Side-chain changes in a minibinder against a DUF5615 protein

The target, a DUF5615 domain-containing protein from unclassified Halobacteriales: MTSELRILCDRSADQRFVDTFERTGWITVIRVEDVLPADAPDRDISEFAEQHDWIVFTEDSDFLNHDHRRGLVRYHPLDNPSPGTVVDALRAIAEAFDDHRDIEQRVPGDWV

The starting binder, 91 residues long: MSERERSRRVLRDNYLDLFAEMLFYLKGRLSDGDIERAIRNLLDLLRRDAGLSPEAAERLFVARAEAVAGEDEAEYRDEVLERARRVFRAQ

This is the structural model for those sequences.
Amino acid sequence: MTSELRILCDRSADQRFVDTFERTGWITVIRVEDVLPADAPDRDISEFAEQHDWIVFTEDSDFLNHDHRRGLVRYHPLDNPSPGTVVDALRAIAEAFDDHRDIEQRVPGDWV
Amino acid sequence: MSERERSRRVLRDNYLDLFAEMLFYLKGRLSDGDIERAIRNLLDLLRRDAGLSPEAAERLFVARAEAVAGEDEAEYRDEVLERARRVFRAQ
């Protein structure tokens, strides 16, 4: 059985992924902007997510400027992956990791 | 219990956890407006995805905030809860 994922979408994450995650029953998704001020630094997001077992989902080029290495999933915008394919990759990742804070992955990557 | 009911309960608990924990993690770094906006967004999510009335959402948020707040955060907790009551009861 797939473990549930708790995903915090960074401001760069395309809404089409957020919308698809919201329809995915084993995923809880929340956008950063729903919780934090608009100008909150990425460090606050990174530190909170790591301490409280949230996985940050972000566009590859944006979150790489911070030293966030635990609980991170990135997609490459030029690959233009479908949301369904990203969800399939997330399922495989969730099943492969006992502690989701150990996740640092690119999706879809080699997961699908 | 059905899978749909389990999923709604999990979403409810995850939303409450995130918002309460974040509001206390960022103590001293949020404006009153930021706190109020976060609480409004939480209520919207609880109504949409967990089917909660504002009254039920209030009770659950109060309980969660009381569980998250440390003894040295009591004044901040009370201020957050006062704002939450205003938001939830305006519905």

The binder's first helix lies across target strand residues Thr28 and Ile30 and a nonpolar patch that includes Val35, Leu36, Phe48 and Trp54. The site also holds acidic target residues, among them Glu4, Glu22, Asp44 and Glu47. The binder's second helix and the connecting loop add further contacts. Nothing here is measured in a lab: all structures and outcomes are computed.

1. Problem: Does Leu26Ile make the binder's predicted binding better? Solution: No, it is predicted to bind far worse. Leu26, in the first helix, rests against target Leu36 and Asp44, while the variant has no reliable placement on the target. Isoleucine is equally nonpolar but branches next to the backbone, which may suit both the helix and this surface less well. Leu26 stays.

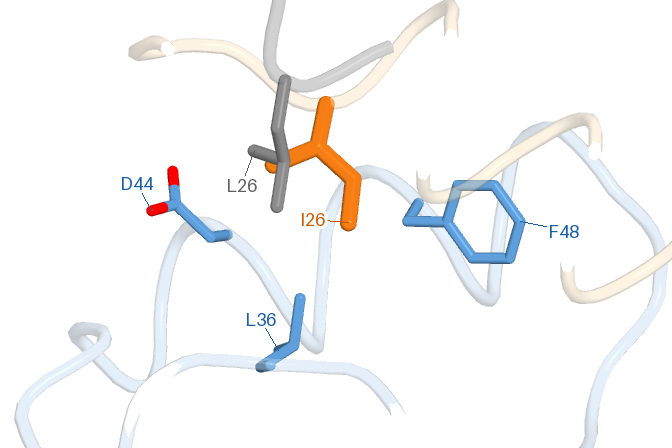
Leu26Ile overlaid on the earlier design's pose, with the old side chain gray, the new one orange, and target Leu36, Asp44 and Phe48 blue. Here and below, any dashes link polar atoms that lie close in one sampled model; the text follows the consensus of the predictions, so the two can differ.

2. Problem: Does the Asn14Ile variant retain, exceed or fall short of the starting design's predicted binding? Solution: It falls far short. Asn14, in the first helix, touches target Arg6, Thr28 and Trp54 and hydrogen-bonds to Thr28. With isoleucine, no dependable complex emerges, plausibly because a hydrocarbon side chain cannot supply that bond. Asn14 stays.

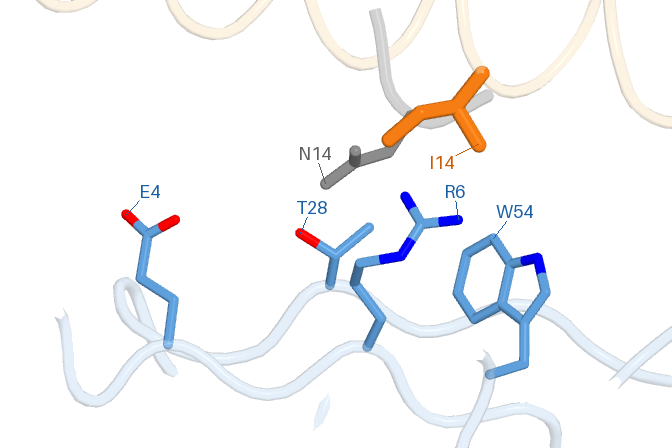
Asn14Ile with target Glu4, Arg6, Thr28 and Trp54.

3. Problem: Is Tyr25Phe a change I would regret ordering? Solution: No, it improves predicted binding. Tyr25, late in the first helix, hydrogen-bonds to target Glu47 and leans on Phe48. Phenylalanine gives up the bond and lies against both residues, while binder Leu18 loses touch with target Val35. The ring seems to be the useful part, and the hydroxyl may not repay the cost of shedding its water. Phe25 is carried forward.

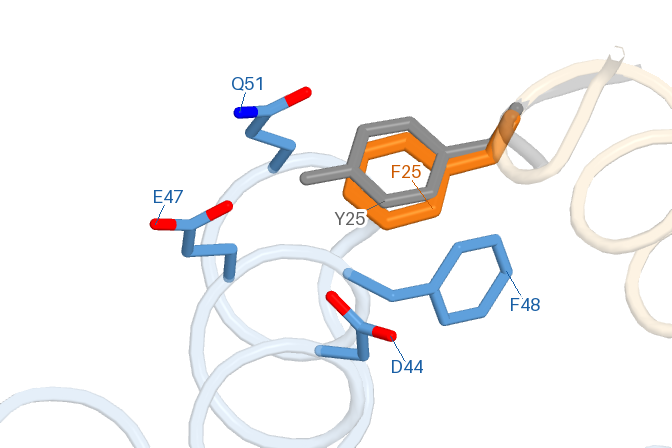
Tyr25Phe with target Asp44, Glu47, Phe48 and Gln51.

4. Problem: Is binding impaired by Ser7Arg? Solution: Not at all; predicted binding is greatly enhanced. Ser7, early in the first helix, makes no lasting contact. Arginine forms a salt bridge with target Glu4, rests on Gly25 and hydrogen-bonds to the backbone of Glu22, Thr24, Gly25 and Ile27. Its length and positively charged tip probably let it reach oxygens that serine cannot. Arg7 joins the best design so far.

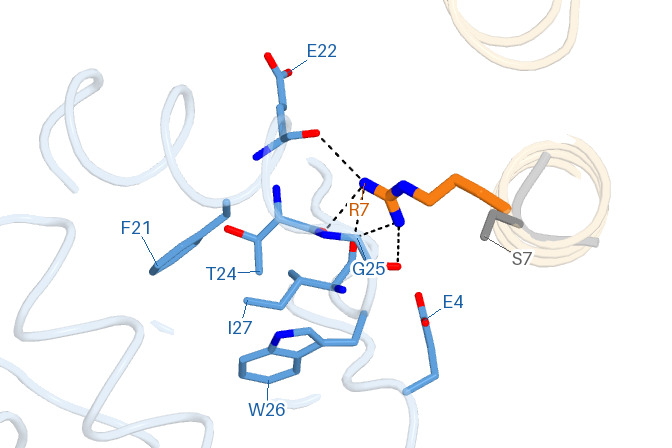
Ser7Arg with target Glu4, Glu22, Thr24, Gly25 and Ile27.

5. Problem: Does Phe19Tyr help the binder hold the target? Solution: No, modelled binding is much worse. Phe19, midway along the first helix, sits against target Asp34 and Val35, and the variant cannot be placed with confidence. The added hydroxyl may crowd this spot or be buried without a partner. Phe19 stays.

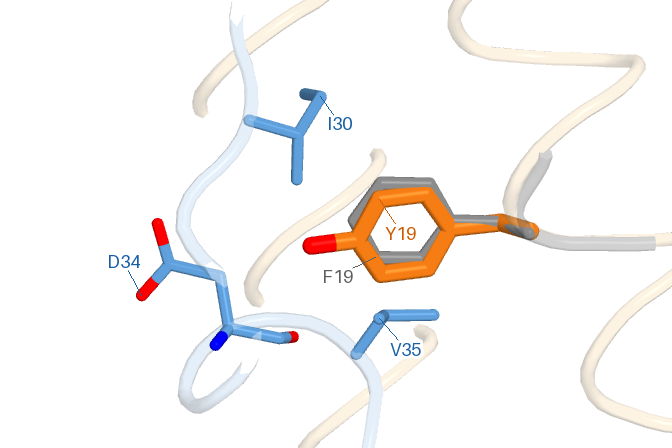
Phe19Tyr overlaid on the earlier pose, with target Ile30, Asp34 and Val35.

6. Problem: Does Leu18Met retain, exceed or fall short of the predicted binding of the best design so far? Solution: It falls far short. Leu18, in the middle of the first helix, meets target Ile30, Phe48 and Trp54. Methionine keeps these and adds target Leu8 and Val35, so the contacts do not explain the loss. One possibility is that its more flexible chain costs more to hold still. Leu18 stays.

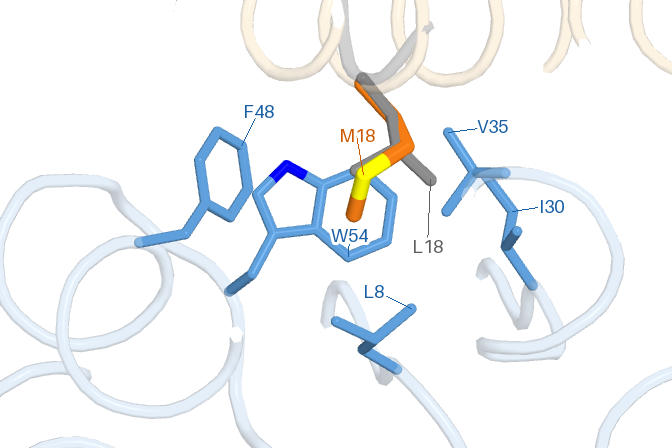
Leu18Met with target Leu8, Ile30, Val35, Phe48 and Trp54.

7. Problem: Would I regret ordering Leu11Gln? Solution: Probably; predicted binding gets worse. Leu11, in the first helix, lies against target Thr28, whereas glutamine hydrogen-bonds to the backbone of target Ile27. Binder Arg7 loses its bonds to target Thor24, Gly25 and Ile27, although it gains contact with target Trp26, as binder Leu18 does with target Val35. A polar neighbour may unsettle the arginine by more than these gains repay. Leu11 stays.

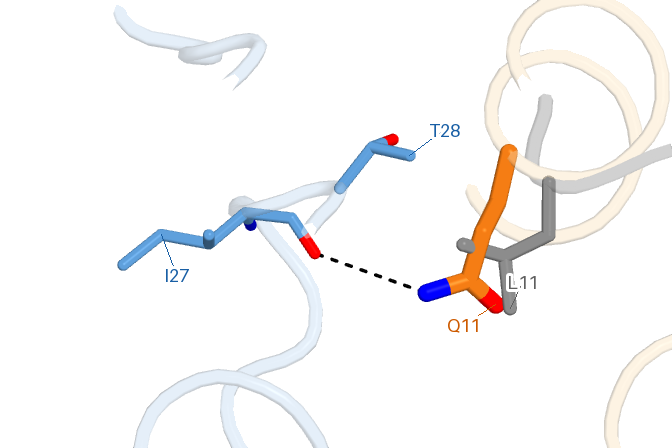
Leu11Gln with target Ile27 and Thr28.

8. Problem: Is binding impaired by Leu11Asn? Solution: Yes, it is predicted to be severely impaired. Asparagine only grazes target Thr28, where leucine rests, and binder Arg7 loses the same backbone bonds as with glutamine. Binder Leu18 and Leu45 pick up target Val35 and Ile30 respectively, apparently without compensating. The two polar variants suggest that leucine both covers the target strand and helps position Arg7. Leu11 stays.

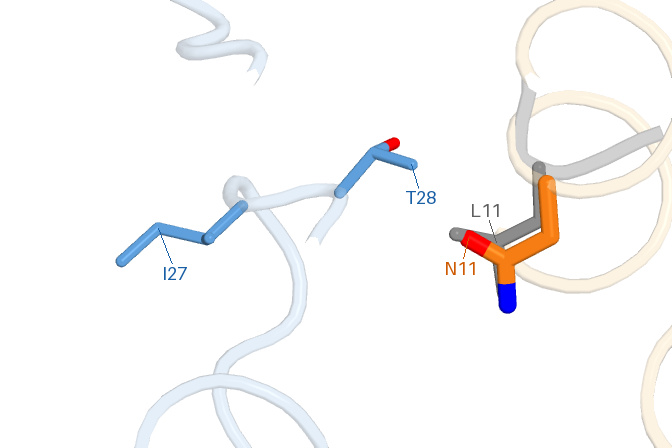
Leu11Asn with target Ile27 and Thr28.

9. Problem: Does Arg29Asn make the binder bind better? Solution: No, computed binding drops sharply. Arg29, in the loop after the first helix, forms a salt bridge with target Asp44. The variant has no trustworthy bound arrangement, probably because short, neutral asparagine offers neither the reach nor the charge. Arg29 stays.

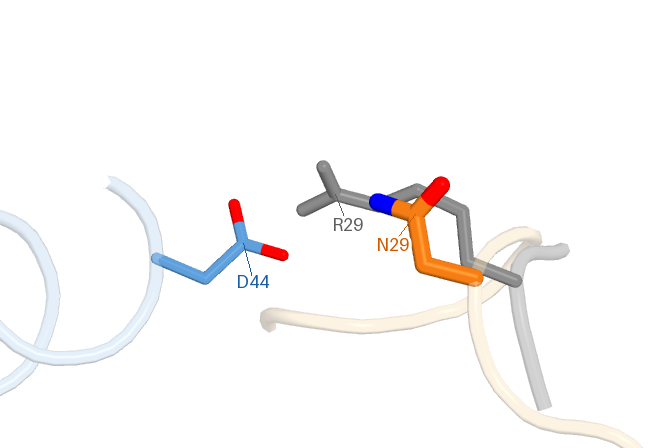
Arg29Asn overlaid on the earlier pose, with target Asp44.

10. Problem: Does Met22Asp match, exceed or fall short of the best design so far in predicted binding? Solution: It falls short by a wide margin. Met22, in the first helix, nestles among target Val35, Leu36 and Phe48. With aspartate, the binder's position is uncertain. Burying a short, charged side chain among these nonpolar groups is likely to be costly. Met22 stays.

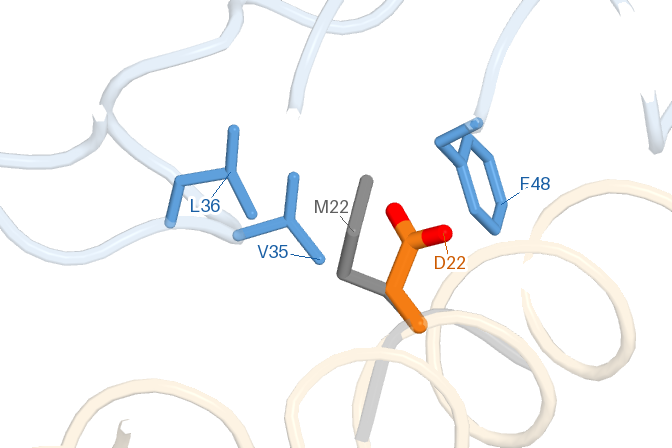
Met22Asp overlaid on the earlier pose, with target Val35, Leu36 and Phe48.

11. Problem: Is Phe25Ile an order I would regret? Solution: Probably; expected binding gets far worse. In the best design so far, Phe25 spans target Asp44, Glu47 and Phe48, while the variant yields no convincing complex. Being nonpolar seems insufficient here, as a compact, branched side chain may fail to cover the target helix the way a flat ring does. Phe25 stays.

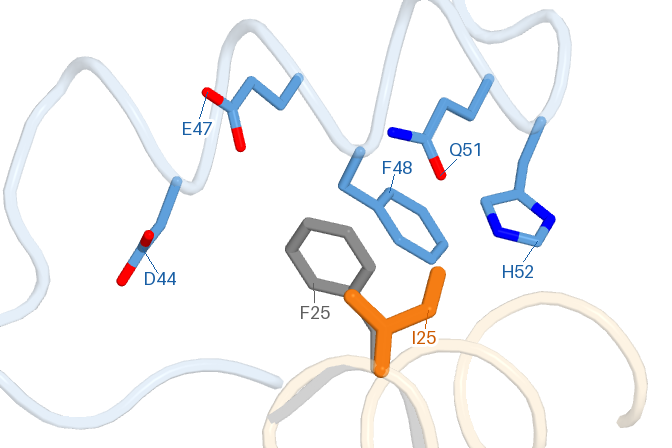
Phe25Ile overlaid on the earlier pose, with target Asp44, Glu47, Phe48, Gln51 and His52.

12. Problem: Does Met22Tyr impair binding? Solution: Yes, predicted binding is badly impaired. Methionine fits against target Val35, Leu36 and Phe48, but the tyrosine variant finds no reliable seat. Its rigid ring and polar tip may be hard to accommodate. Together with aspartate, this suggests a space suited to a pliable, nonpolar chain. Met22 stays.

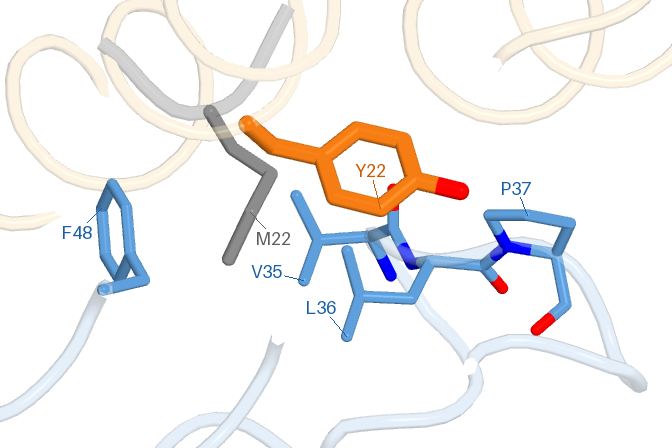
Met22Tyr overlaid on the earlier pose, with target Val35, Leu36, Pro37 and Phe48.

13. Problem: Does Leu26Phe make the binder bind better? Solution: Yes, predicted binding goes up. Phenylalanine keeps leucine's contacts with target Leu36 and Asp44 and extends to Pro37 and Ala40, so the broader ring probably covers this target loop more fully. Elsewhere, binder Leu18 and Phe25 gain target Val35 and Gln51, while binder Tyr15, Phe19 and Asp34 lose target Ile30, Asp34 and Pro37, respectively. Phe26 is carried forward.

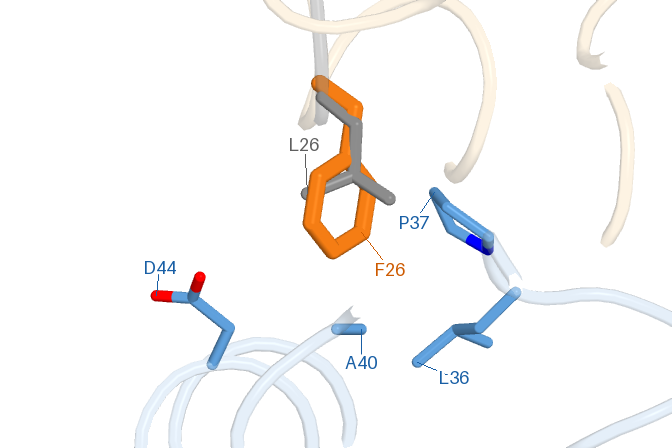
Leu26Phe with target Leu36, Pro37, Ala40 and Asp44.

14. Problem: Does Phe26Arg retain, exceed or fall short of the modelled binding of the best design so far? Solution: It falls far short. The ring's contacts with target Leu36, Pro37, Ala40 and Asp44 give way to a complex too uncertain to read. Arginine could in principle pair with that aspartate, but the rest of the patch is nonpolar and probably disfavors a charge. Phe26 stays.

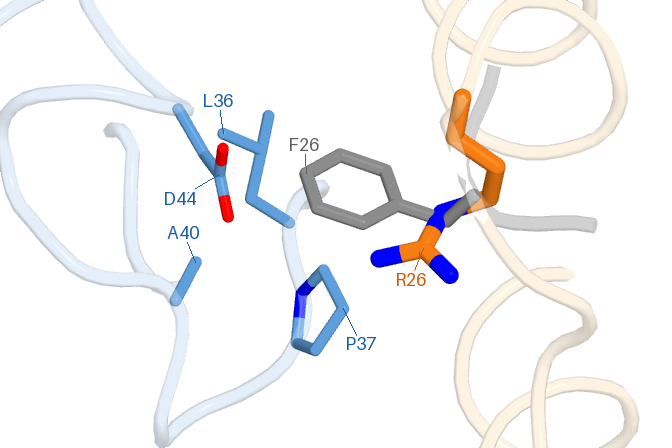
Phe26Arg overlaid on the earlier pose, with target Leu36, Pro37, Ala40 and Asp44.

15. Problem: Would I regret choosing Leu18Lys? Solution: Probably; predicted binding gets much worse. Leu18 now sits among target Ile30, Val35, Phe48 and Trp54, and the variant has no credible placement. Lysine would likely bring its charge into a nonpolar hollow with nothing to balance it. Leu18 stays.

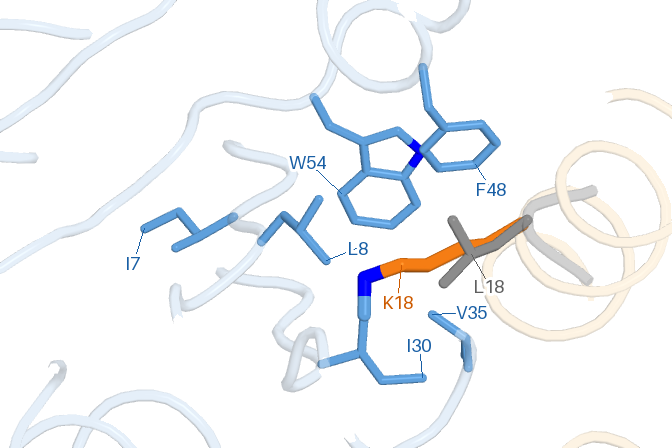
Leu18Lys with target Leu8, Ile30, Val35, Phe48 and Trp54.

16. Problem: Is binding impaired by Glu21Gln? Solution: No, predicted binding stays about the same. At this first-helix position, both side chains touch target Phe48 and His52 and hydrogen-bond to His52, so the charge appears dispensable. Binder Tyr15, Phe19 and Asp34 recover the contacts lost with Leu26Phe, while binder Phe25 leaves target Gln51 and binder Phe26 leaves target Pro37 and Ala40. With no clear gain, Glu21 stays.

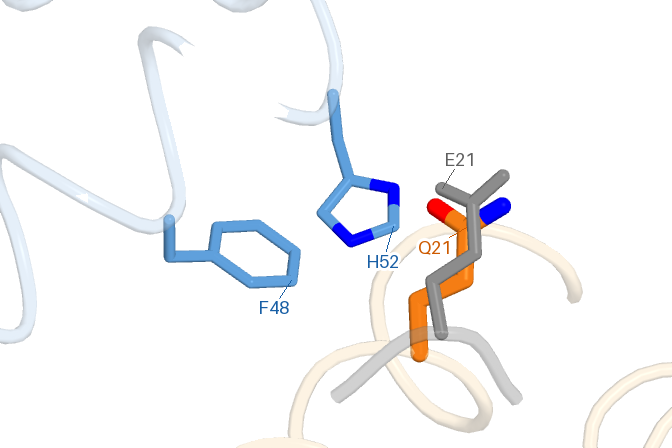
Glu21Gln with target Phe48 and His52.

17. Problem: Does Phe26Glu improve binding to the target? Solution: No, the variant is predicted to bind far worse. Phenylalanine covers target Leu36, Pro37, Ala40 and Asp44, whereas glutamate leaves the bound position unresolved. It probably sacrifices nonpolar contact and may also repel target Asp44. Phe26 stays.

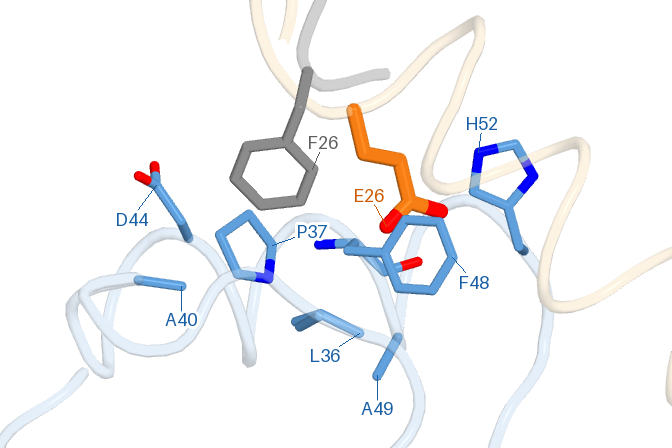
Phe26Glu overlaid on the earlier pose, with target Leu36, Pro37, Ala40 and Asp44.

18. Problem: Does Asn14Glu retain, exceed or fall short of the predicted binding of the best design so far? Solution: It falls far short. Glutamate still touches target Arg6 and Thr28 but trades asparagine's hydrogen bond to Thr28 for a salt bridge with Arg6. Binder Tyr15 shifts from target Thr28 to Ile30, and binder Phe19 from target Ile30 to Asp34. As with isoleucine, the missing hydrogen bond may be what matters. Asn14 stays.

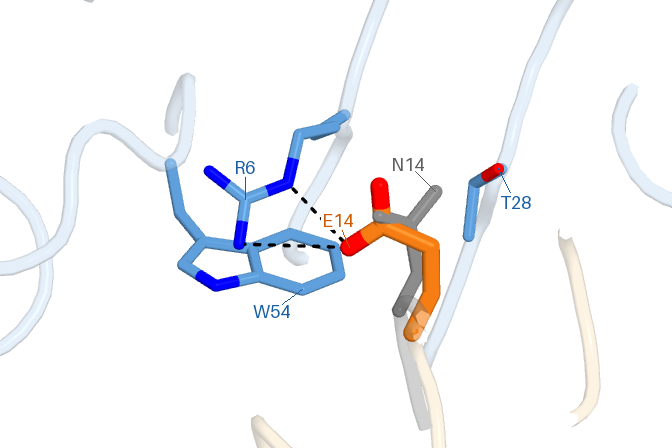
Asn14Glu with target Arg6, Thr28 and Trp54.

The best design overall carries Ser7Arg, Tyr25Phe and Leu26Phe. Its interface is modelled with confidence, and it is predicted to bind far better than the start.

Its sequence: MSERERRRRVLRDNYLDLFAEMLFFFKGRLSDGDIERAIRNLLDLLRRDAGLSPEAAERLFVARAEAVAGEDEAEYRDEVLERARRVFRAQ

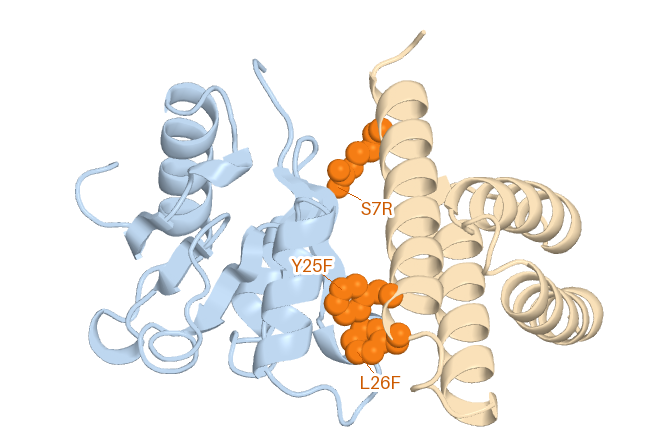
The whole final complex, with the target pale blue, the binder pale orange and the side chains that differ from the start as orange spheres.

What does this target want from a binder? The predictions favor a helix with a closely fitted nonpolar face: Leu18, Phe19 and Met22 over the target patch around Ile30, Val35 and Phe48, followed by phenylalanines at 25 and 26. Around that face they favor Arg7 for target Glu4 and the backbone near Gly25, Leu11 and a hydrogen-bonding Asn14 for target Thr28, and Arg29 for target Asp44. Binder position 21 accepts glutamate or glutamine.

They disfavor charges at binder positions 18, 22 and 26, isoleucine at 14, 25 or 26, tyrosine at 19 or 22, and polar amides at 11 or in place of Arg29. They also count against methionine at 18 and glutamate at 14, even though each offers new interactions with the target.